# Side-chain substitutions in a minibinder against a Duncaniella TlpA family reductase

The target is a TlpA family protein disulfide reductase from Duncaniella, possibly a single domain of it, and the starting design is a 76-residue minibinder.

Target: MDEHYQGKPMIVDLWNTWCGPCLSAHKEIEHSSEIPDNIVMLYISDTSSPIDQWHSLSHQIGGEQVRISSKDMQTIGELYGLNGFPSYIFINSRHDIIHKQVGFPGLHEYIRLAELIK

Starting design: MNKKYKIAVLEFVIEQIKKGKPLSLIDLILFAARKARADGLPGEDSENLPEVAVEVYKKGLSLEELEEALKKVKKQ

Modelled complex:
Amino acid sequence: MDEHYQGKPMIVDLWNTWCGPCLSAHKEIEHSSEIPDNIVMLYISDTSSPIDQWHSLSHQIGGEQVRISSKDMQTIGELYGLNGFPSYIFINSRHDIIHKQVGFPGLHEYIRLAELIK
Amino acid sequence: MNKKYKIAVLEFVIEQIKKGKPLSLIDLILFAARKARADGLPGEDSENLPEVAVEVYKKGLSLEELEEALKKVKKQ
């Protein structure tokens, strides 16, 4: 067993303050008690989100919060083949990408994917 | 300002390479975010650390080039 190289599973959430579907998904995810608690939640926004709005909303969501330039967000999108918001990358503890998609899959499927990578 | 960020990112990347781990842009961004929070970096500095991470990742530097870059940044 190669536990020296295992990290924690992770869900990457690409979002912006202007994205209504992103905010709606965040509310569903935040209020769910069924998401495993060992998953690193990484939220990445970009500078198209005004800084004050980003601070306010990101503090409400929690998790690991990051705001990068819009050009660097485009780099992430090109690297992972993701071209809209919200976008998700589900990564297991061995850092393999298990699933990625544009658009919130719905809370039930989100939880299923979270259980799959836990 | 940017100097401390470059040092932290370069040291992390060098460490991952020496451990034989594949360099992941996502892992580097996560490291930067956690470092900024742990250090209590003020406003714009906490937001700039992830951008430094992306910049370092995009350069695609070898271990030797990373170590030289680290030496140069520390000298400044």
């Amino acid at each position: 067993m190669d536990e020296h190289y295992q990290g924690k599973p992770m869900i990457v959430d690409l979002w912006n303050t202007w994205c209504g579907p992103c905010l709606s998904a965040h509310k569903e995810i935040e209020h769910s008690s069924e998401i495993p608690d060992n998953i690193v939640m990484l939220y990445i926004s970009d500078t198209s989100s005004p800084i004050d709005q980003w601070h306010s909303l990101s503090h409400q969501i929690g998790g690991e919060q990051v705001r990068i330039s819009s050009k660097d967000m485009q780099t992430i999108g090109e690297l992972y083949g993701l071209n809209g918001f919200p976008s998700y990358i589900f990564i297991n503890s061995r850092h393999d990408i298990i699933h990625k998609q544009v658009g919130f899959p719905g809370l039930h499927e989100y939880i299923r994917l979270a259980e799959l990578i836990k | 300002m940017n100097k401390k960020y470059k040092i932290a990112v370069l040291e992390f990347v060098i460490e991952q390479i020496k451990k034989g781990k594949p360099l992941s842009l996502i892992d580097l961004i996560l490291f930067a975010a956690r470092k900024a929070r742990a250090d209590g970096l003020p406003g714009e500095d906490s937001e700039n650390l992830p951008e430094v991470a992306v910049e370092v990742y995009k350069k695609g530097l070898s271990l030797e080039e990373l170590e030289e870059a680290l030496k140069k940044v520390k000298k400044q």

The binder sits mainly on its second and third helices. Helix 2 lays I26, I29 and L30 against a largely hydrophobic surface that includes target M10, V12, L42, I44 and V66, while R34 and R37 pair with target E64. Helix 3 runs from target R67 to the helix bearing D72, T75 and L79. All structures and binding outcomes here are computed predictions, not experimental measurements.

## Trial 1: I26K

Binder I26, in helix 2, rests against target M10, V12 and Y80. Substituting lysine probably makes a much worse binder. The variant has no reliable pose, plausibly because a charge is costly to bury among these nonpolar groups.

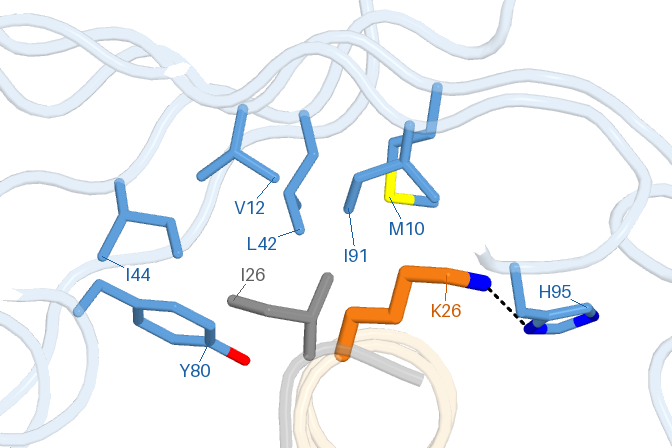
I26K near target M10, V12 and Y80, with the old side chain gray, the new one orange and target residues blue. Dashes in these pictures mark polar contacts in a single prediction; the text follows the consensus of the predictions, so the two can differ.

## Trial 2: E51Y

Binder E51, in helix 3, lies close to the like charge of target D72. With tyrosine there, predicted binding is essentially preserved. The ring only grazes D72, so the repulsion it removes is apparently minor. E51 stays.

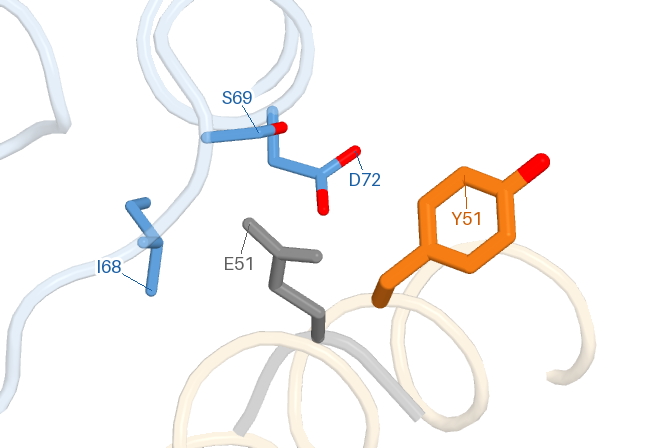
E51Y with target I68, S69 and D72.

## Trial 3: V54N

Binder V54, in helix 3, leans on target D72. When V54N is introduced into the running best, predicted binding declines sharply. No convincing pose emerges. Although its neighbour is acidic, this position may need a compact nonpolar surface, and asparagine is also a poor helix former.

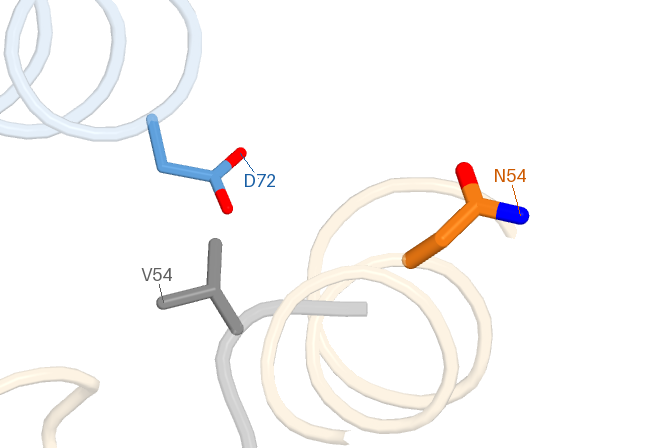
V54N beside target D72, with the variant laid onto the earlier design's pose.

## Trial 4: R37T and V54N

Binder R37, in helix 2, forms a salt bridge with target E64, and V54 touches target D72. Should the binder carry both substitutions, its affinity is expected to fall steeply. The pose is again uncertain. V54N does this much alone, so the trial says little about R37T.

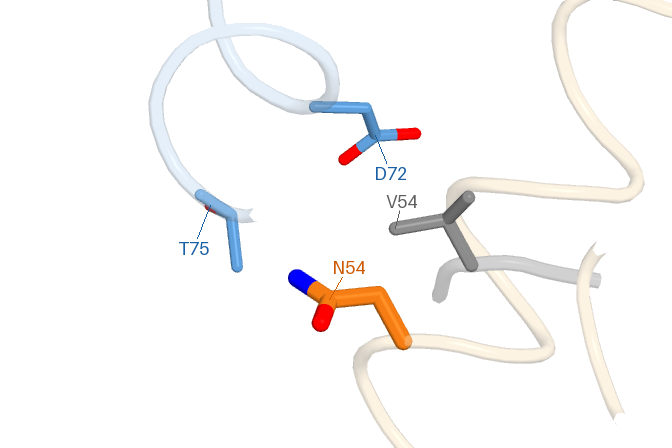
V54N with target D72 and T75.

## Trial 5: D27Q

Binder D27, in helix 2, hydrogen-bonds to H95 in a target loop. In the D27Q variant, the modelled hold on the target is about the same. Glutamine keeps the bond and also lies against the histidine, suggesting that the negative charge is dispensable. D27 is retained.

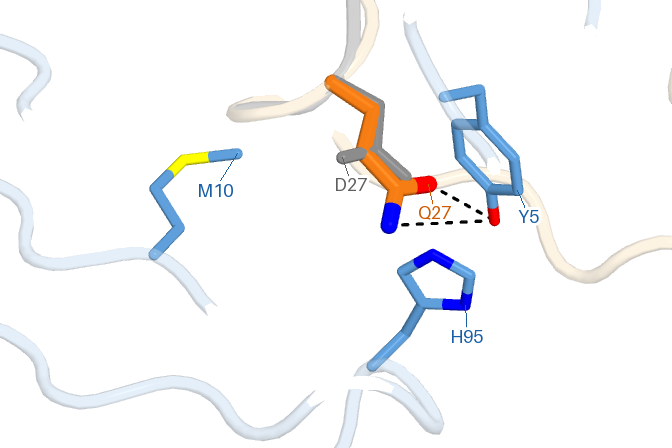
D27Q with target Y5, M10 and H95.

## Trial 6: I29T

Binder I29, in helix 2, nestles among target I44, V66 and I76. Set against the running best, I29T is predicted to bind less well. Its placement cannot be trusted. Threonine keeps the branched shape, but is probably too short and polar for three aliphatic neighbours.

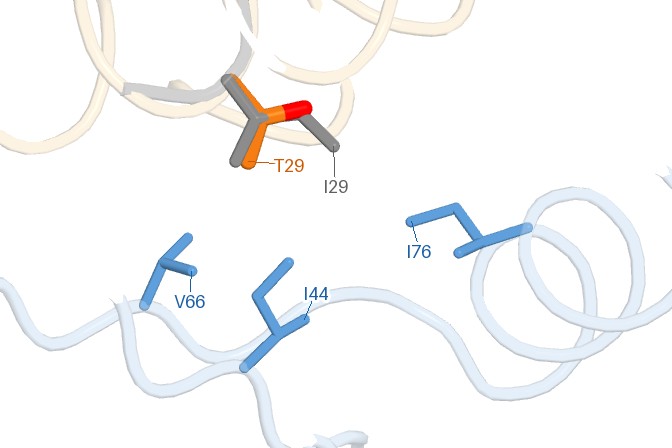
I29T with target I44, V66 and I76.

## Trial 7: D27L

Here leucine replaces binder D27, the hydrogen-bond partner of target H95. The substitution is probably neutral. Leucine contacts target Y5 and H95, and binder K21 reaches target Q6. Either these contacts offset the lost bond or the position contributes little. The starting design remains the running best.

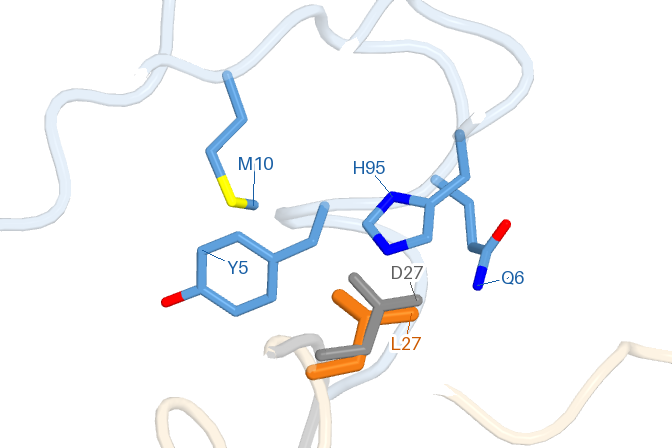
D27L with target Y5, Q6, M10 and H95.

## Trial 8: P50I and E67K

Binder P50, in helix 3, touches target V66, while binder E67, in helix 4, has no lasting target contact. Predicted binding of the double mutant is greatly enhanced, and both substitutions are carried forward.

Binder I50 now meets target I68, K67 stays clear of the target, and binder I29 loses its contact with target V66. Isoleucine offers more hydrophobic surface than proline and restores a backbone NH to the helix. That is a plausible explanation, but neither substitution is tested alone, and the charge reversal may contribute.

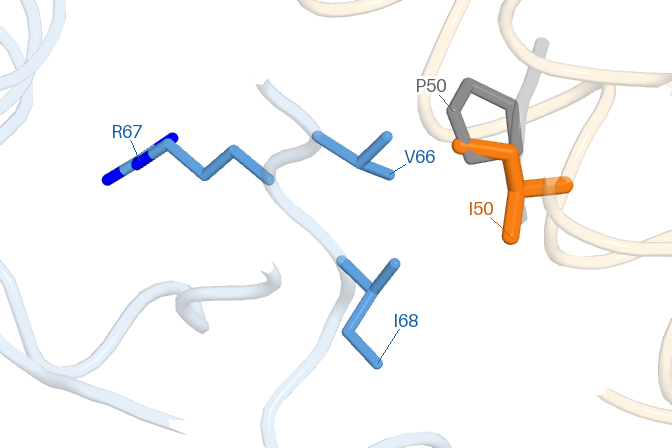
P50I with target V66, R67 and I68.

## Trial 9: R37K

Binder R37 pairs with target E64 from helix 2. When lysine takes its place, computed binding holds steady. K37 makes no persistent target contact, so this bridge looks expendable, perhaps because binder R34 also serves E64. R37 is kept.

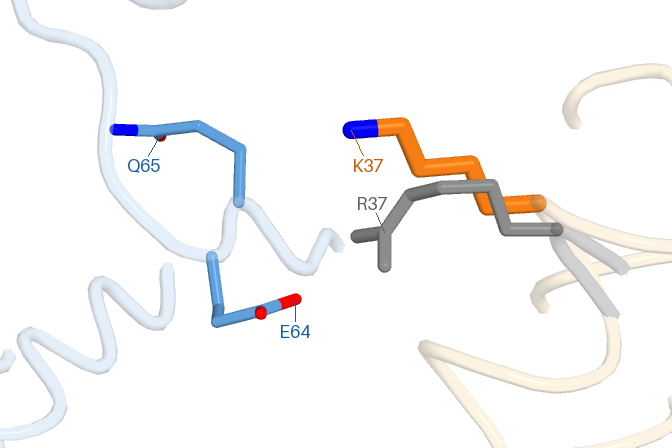
R37K with target E64 and Q65.

## Trial 10: E47D

Binder E47, in helix 3, forms a salt bridge with target R67. Should it become aspartate, affinity is expected to fall. D47 hardly reaches the arginine. The charge is unchanged, so the likely cause is a side chain one methylene too short.

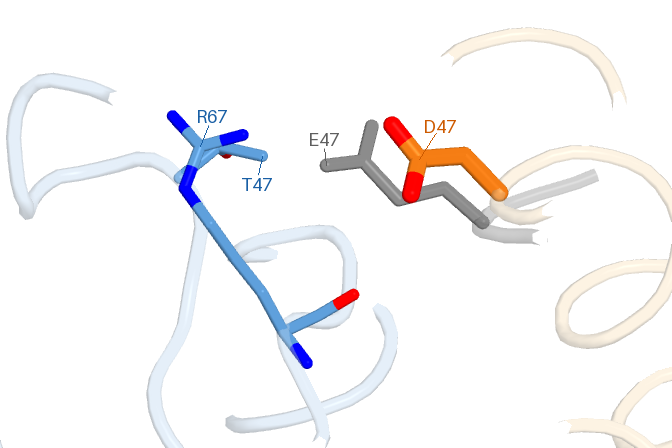
E47D with target T47 and R67.

## Trial 11: L30R

In the running best, binder L30 in helix 2 contacts target Y5, L42 and E64. In the L30R variant, the predicted hold is stronger, and the arginine is carried forward.

R30 lies against target M10 and V40 and forms a salt bridge with E64. Binder R37 gives up its own bridge to E64, while binder E51 gains contact with target S69. Arginine seems to suit this boundary because its aliphatic stem can cover nonpolar residues while its tip reaches an acid.

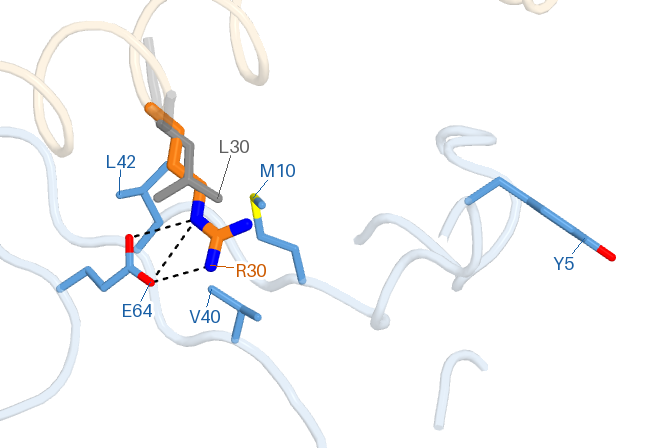
L30R with target Y5, M10, V40, L42 and E64.

## Trial 12: A33Y

Binder A33, in helix 2, sits against target V66. Compared with the running best, A33Y is inferior in predicted binding. Tyrosine touches target Q65 and V66 and hydrogen-bonds to the Q65 backbone, but binder E51 loses its packing against target S69. The added contacts do not explain the decline, though the bulky ring may disturb the wider fit.

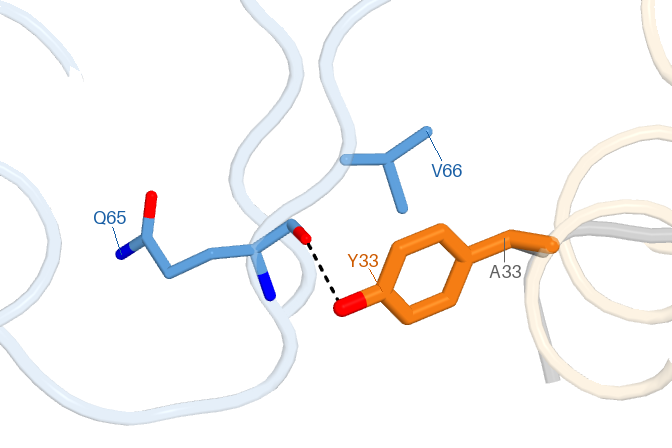
A33Y with target Q65 and V66.

## Trial 13: R34L and I50L

Binder R34, in helix 2, pairs with target E64, and binder I50 rests on target I68. Substituting leucine at both probably gives a much worse binder.

L34 only brushes E64, while L50 contacts target V66 and I68. Binder E51 loses a hydrogen bond to target S69, and binder V54 loses contact with target T75. The missing salt bridge, a subtly reseated helix 3, or both could be responsible.

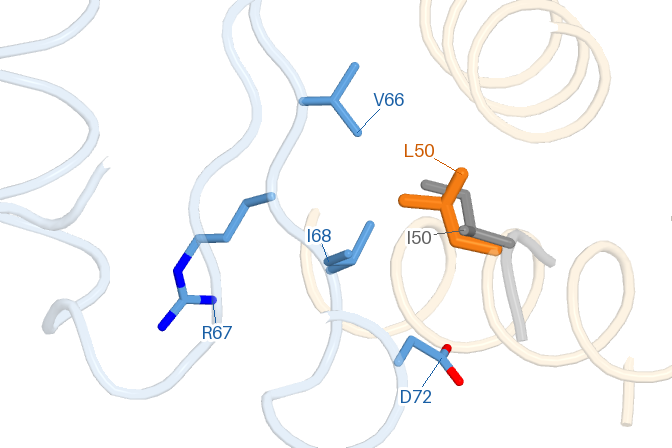
I50L with target V66, R67, I68 and D72.

## Trial 14: R34K

This substitution alters only binder R34, the salt-bridge partner of target E64. The mutant's predicted binding is preserved. Lysine keeps the bridge and also touches target Y5, suggesting that either long cation will serve. R34 stays.

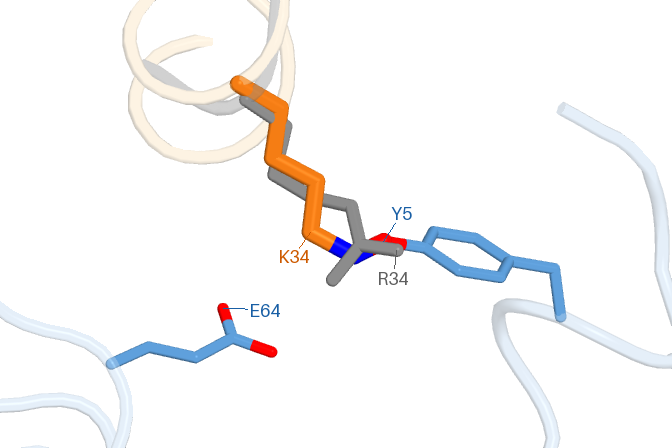
R34K with target Y5 and E64.

## Trial 15: K19F and Y57R

Binder K19, in helix 1, has no regular target contact, whereas Y57, in helix 3, covers target L79. When both substitutions enter the running best, modelled binding declines steeply.

Neither new residue holds a contact with the target, and binder E51 lets go of target S69. Losing the aromatic cover over L79 is a likely cause, although an effect of K19F on the binder itself cannot be excluded.

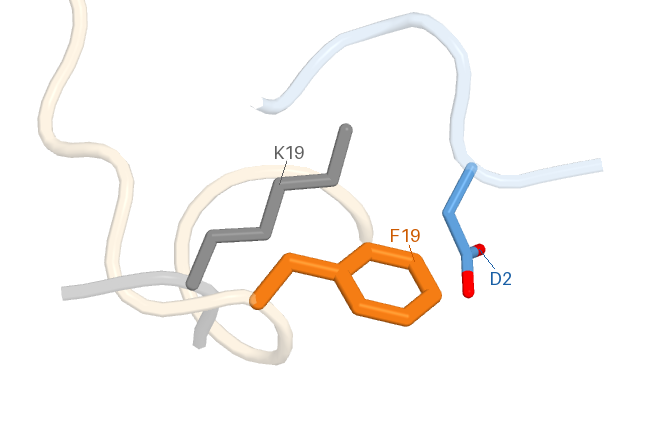
K19F with target D2.

## Trial 16: I50E and E55L

In helix 3, binder I50 touches target I68 and binder E55 forms a salt bridge with target K71. Should the binder carry both substitutions, its predicted affinity will drop greatly.

The pose shifts. E50 pairs with K71 and makes a backbone hydrogen bond with target D72, while L55 is left without a partner. Binder K58 gains a bridge to target E78 and binder R30 reaches target L42, but binder E47 and E51 lose target R67 and S69. The new contacts apparently cannot repay the loss of the former seating, and the two substitutions cannot be separated.

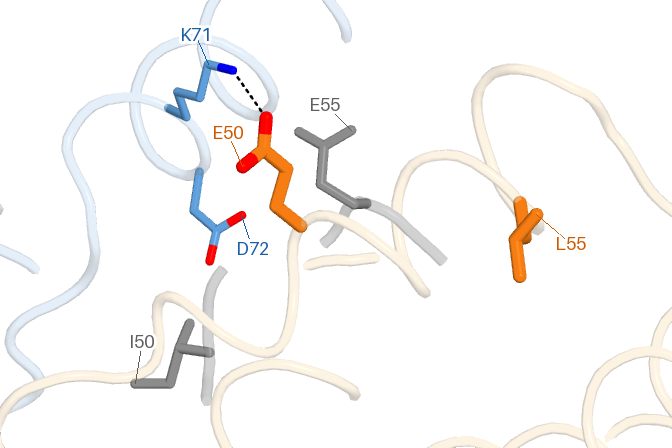
I50E and E55L with target K71 and D72, with the old binder laid onto the new pose.

## Trial 17: G43I

Binder G43, in helix 3, makes no sustained contact with the target. In the G43I variant, the computed hold is stronger, and the substitution is kept.

Isoleucine reaches target I51, W54 and R67. Binder I26 also gains target I89, and binder R30 gains target L42. The new side chain probably extends the interface onto a hydrophobic patch that glycine leaves uncovered.

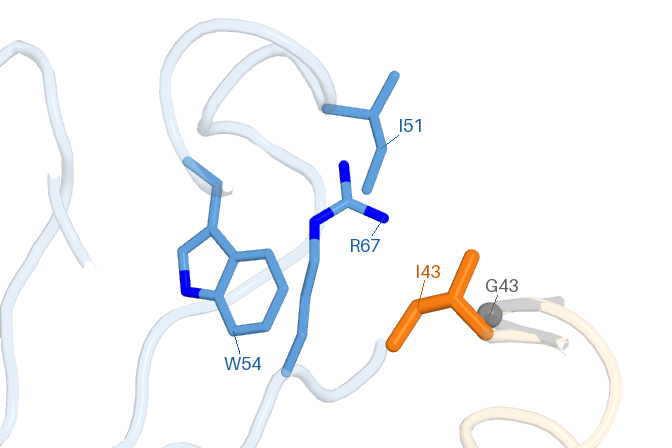
G43I with target I51, W54 and R67.

## The resulting design

The best design overall carries L30R, G43I, P50I and E67K. It is predicted to bind far better than the start, and its interface is modelled with confidence.

Final design: MNKKYKIAVLEFVIEQIKKGKPLSLIDLIRFAARKARADGLPIEDSENLIEVAVEVYKKGLSLEELKEALKKVKKQ

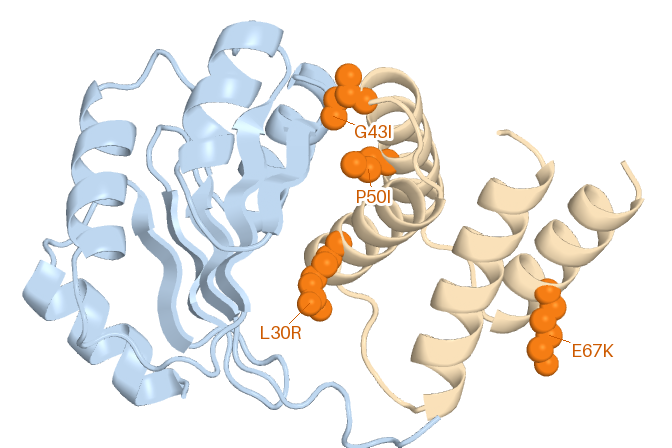
The whole final complex, with the target pale blue, the binder pale orange and side chains that differ from the start as orange spheres.

## What this target wants from a binder

The predictions favor a hydrophobic centre. In helix 2, binder I26 faces target V12, Y80 and I89, and I29 faces target I76. In helix 3, binder I43 covers target I51 and W54, and V54 sits against target D72 and T75. Isoleucine at binder position 50 and tyrosine at 57, facing target I68 and L79, also look worth keeping, though that evidence comes from paired substitutions.

Around this centre, the predictions favor charges with enough reach: arginine at binder position 30 and arginine or lysine at 34 for target E64, and glutamate at 47 for target R67. Binder positions 27, 37 and 51 tolerate the single substitutions tried.

They argue against a charge at binder position 26, small polar residues at 29 or 54, a bulky ring at 33 and a shortened acid at 47. Extra hydrogen bonds or salt bridges do not ensure better predicted binding when existing contacts are lost along the way.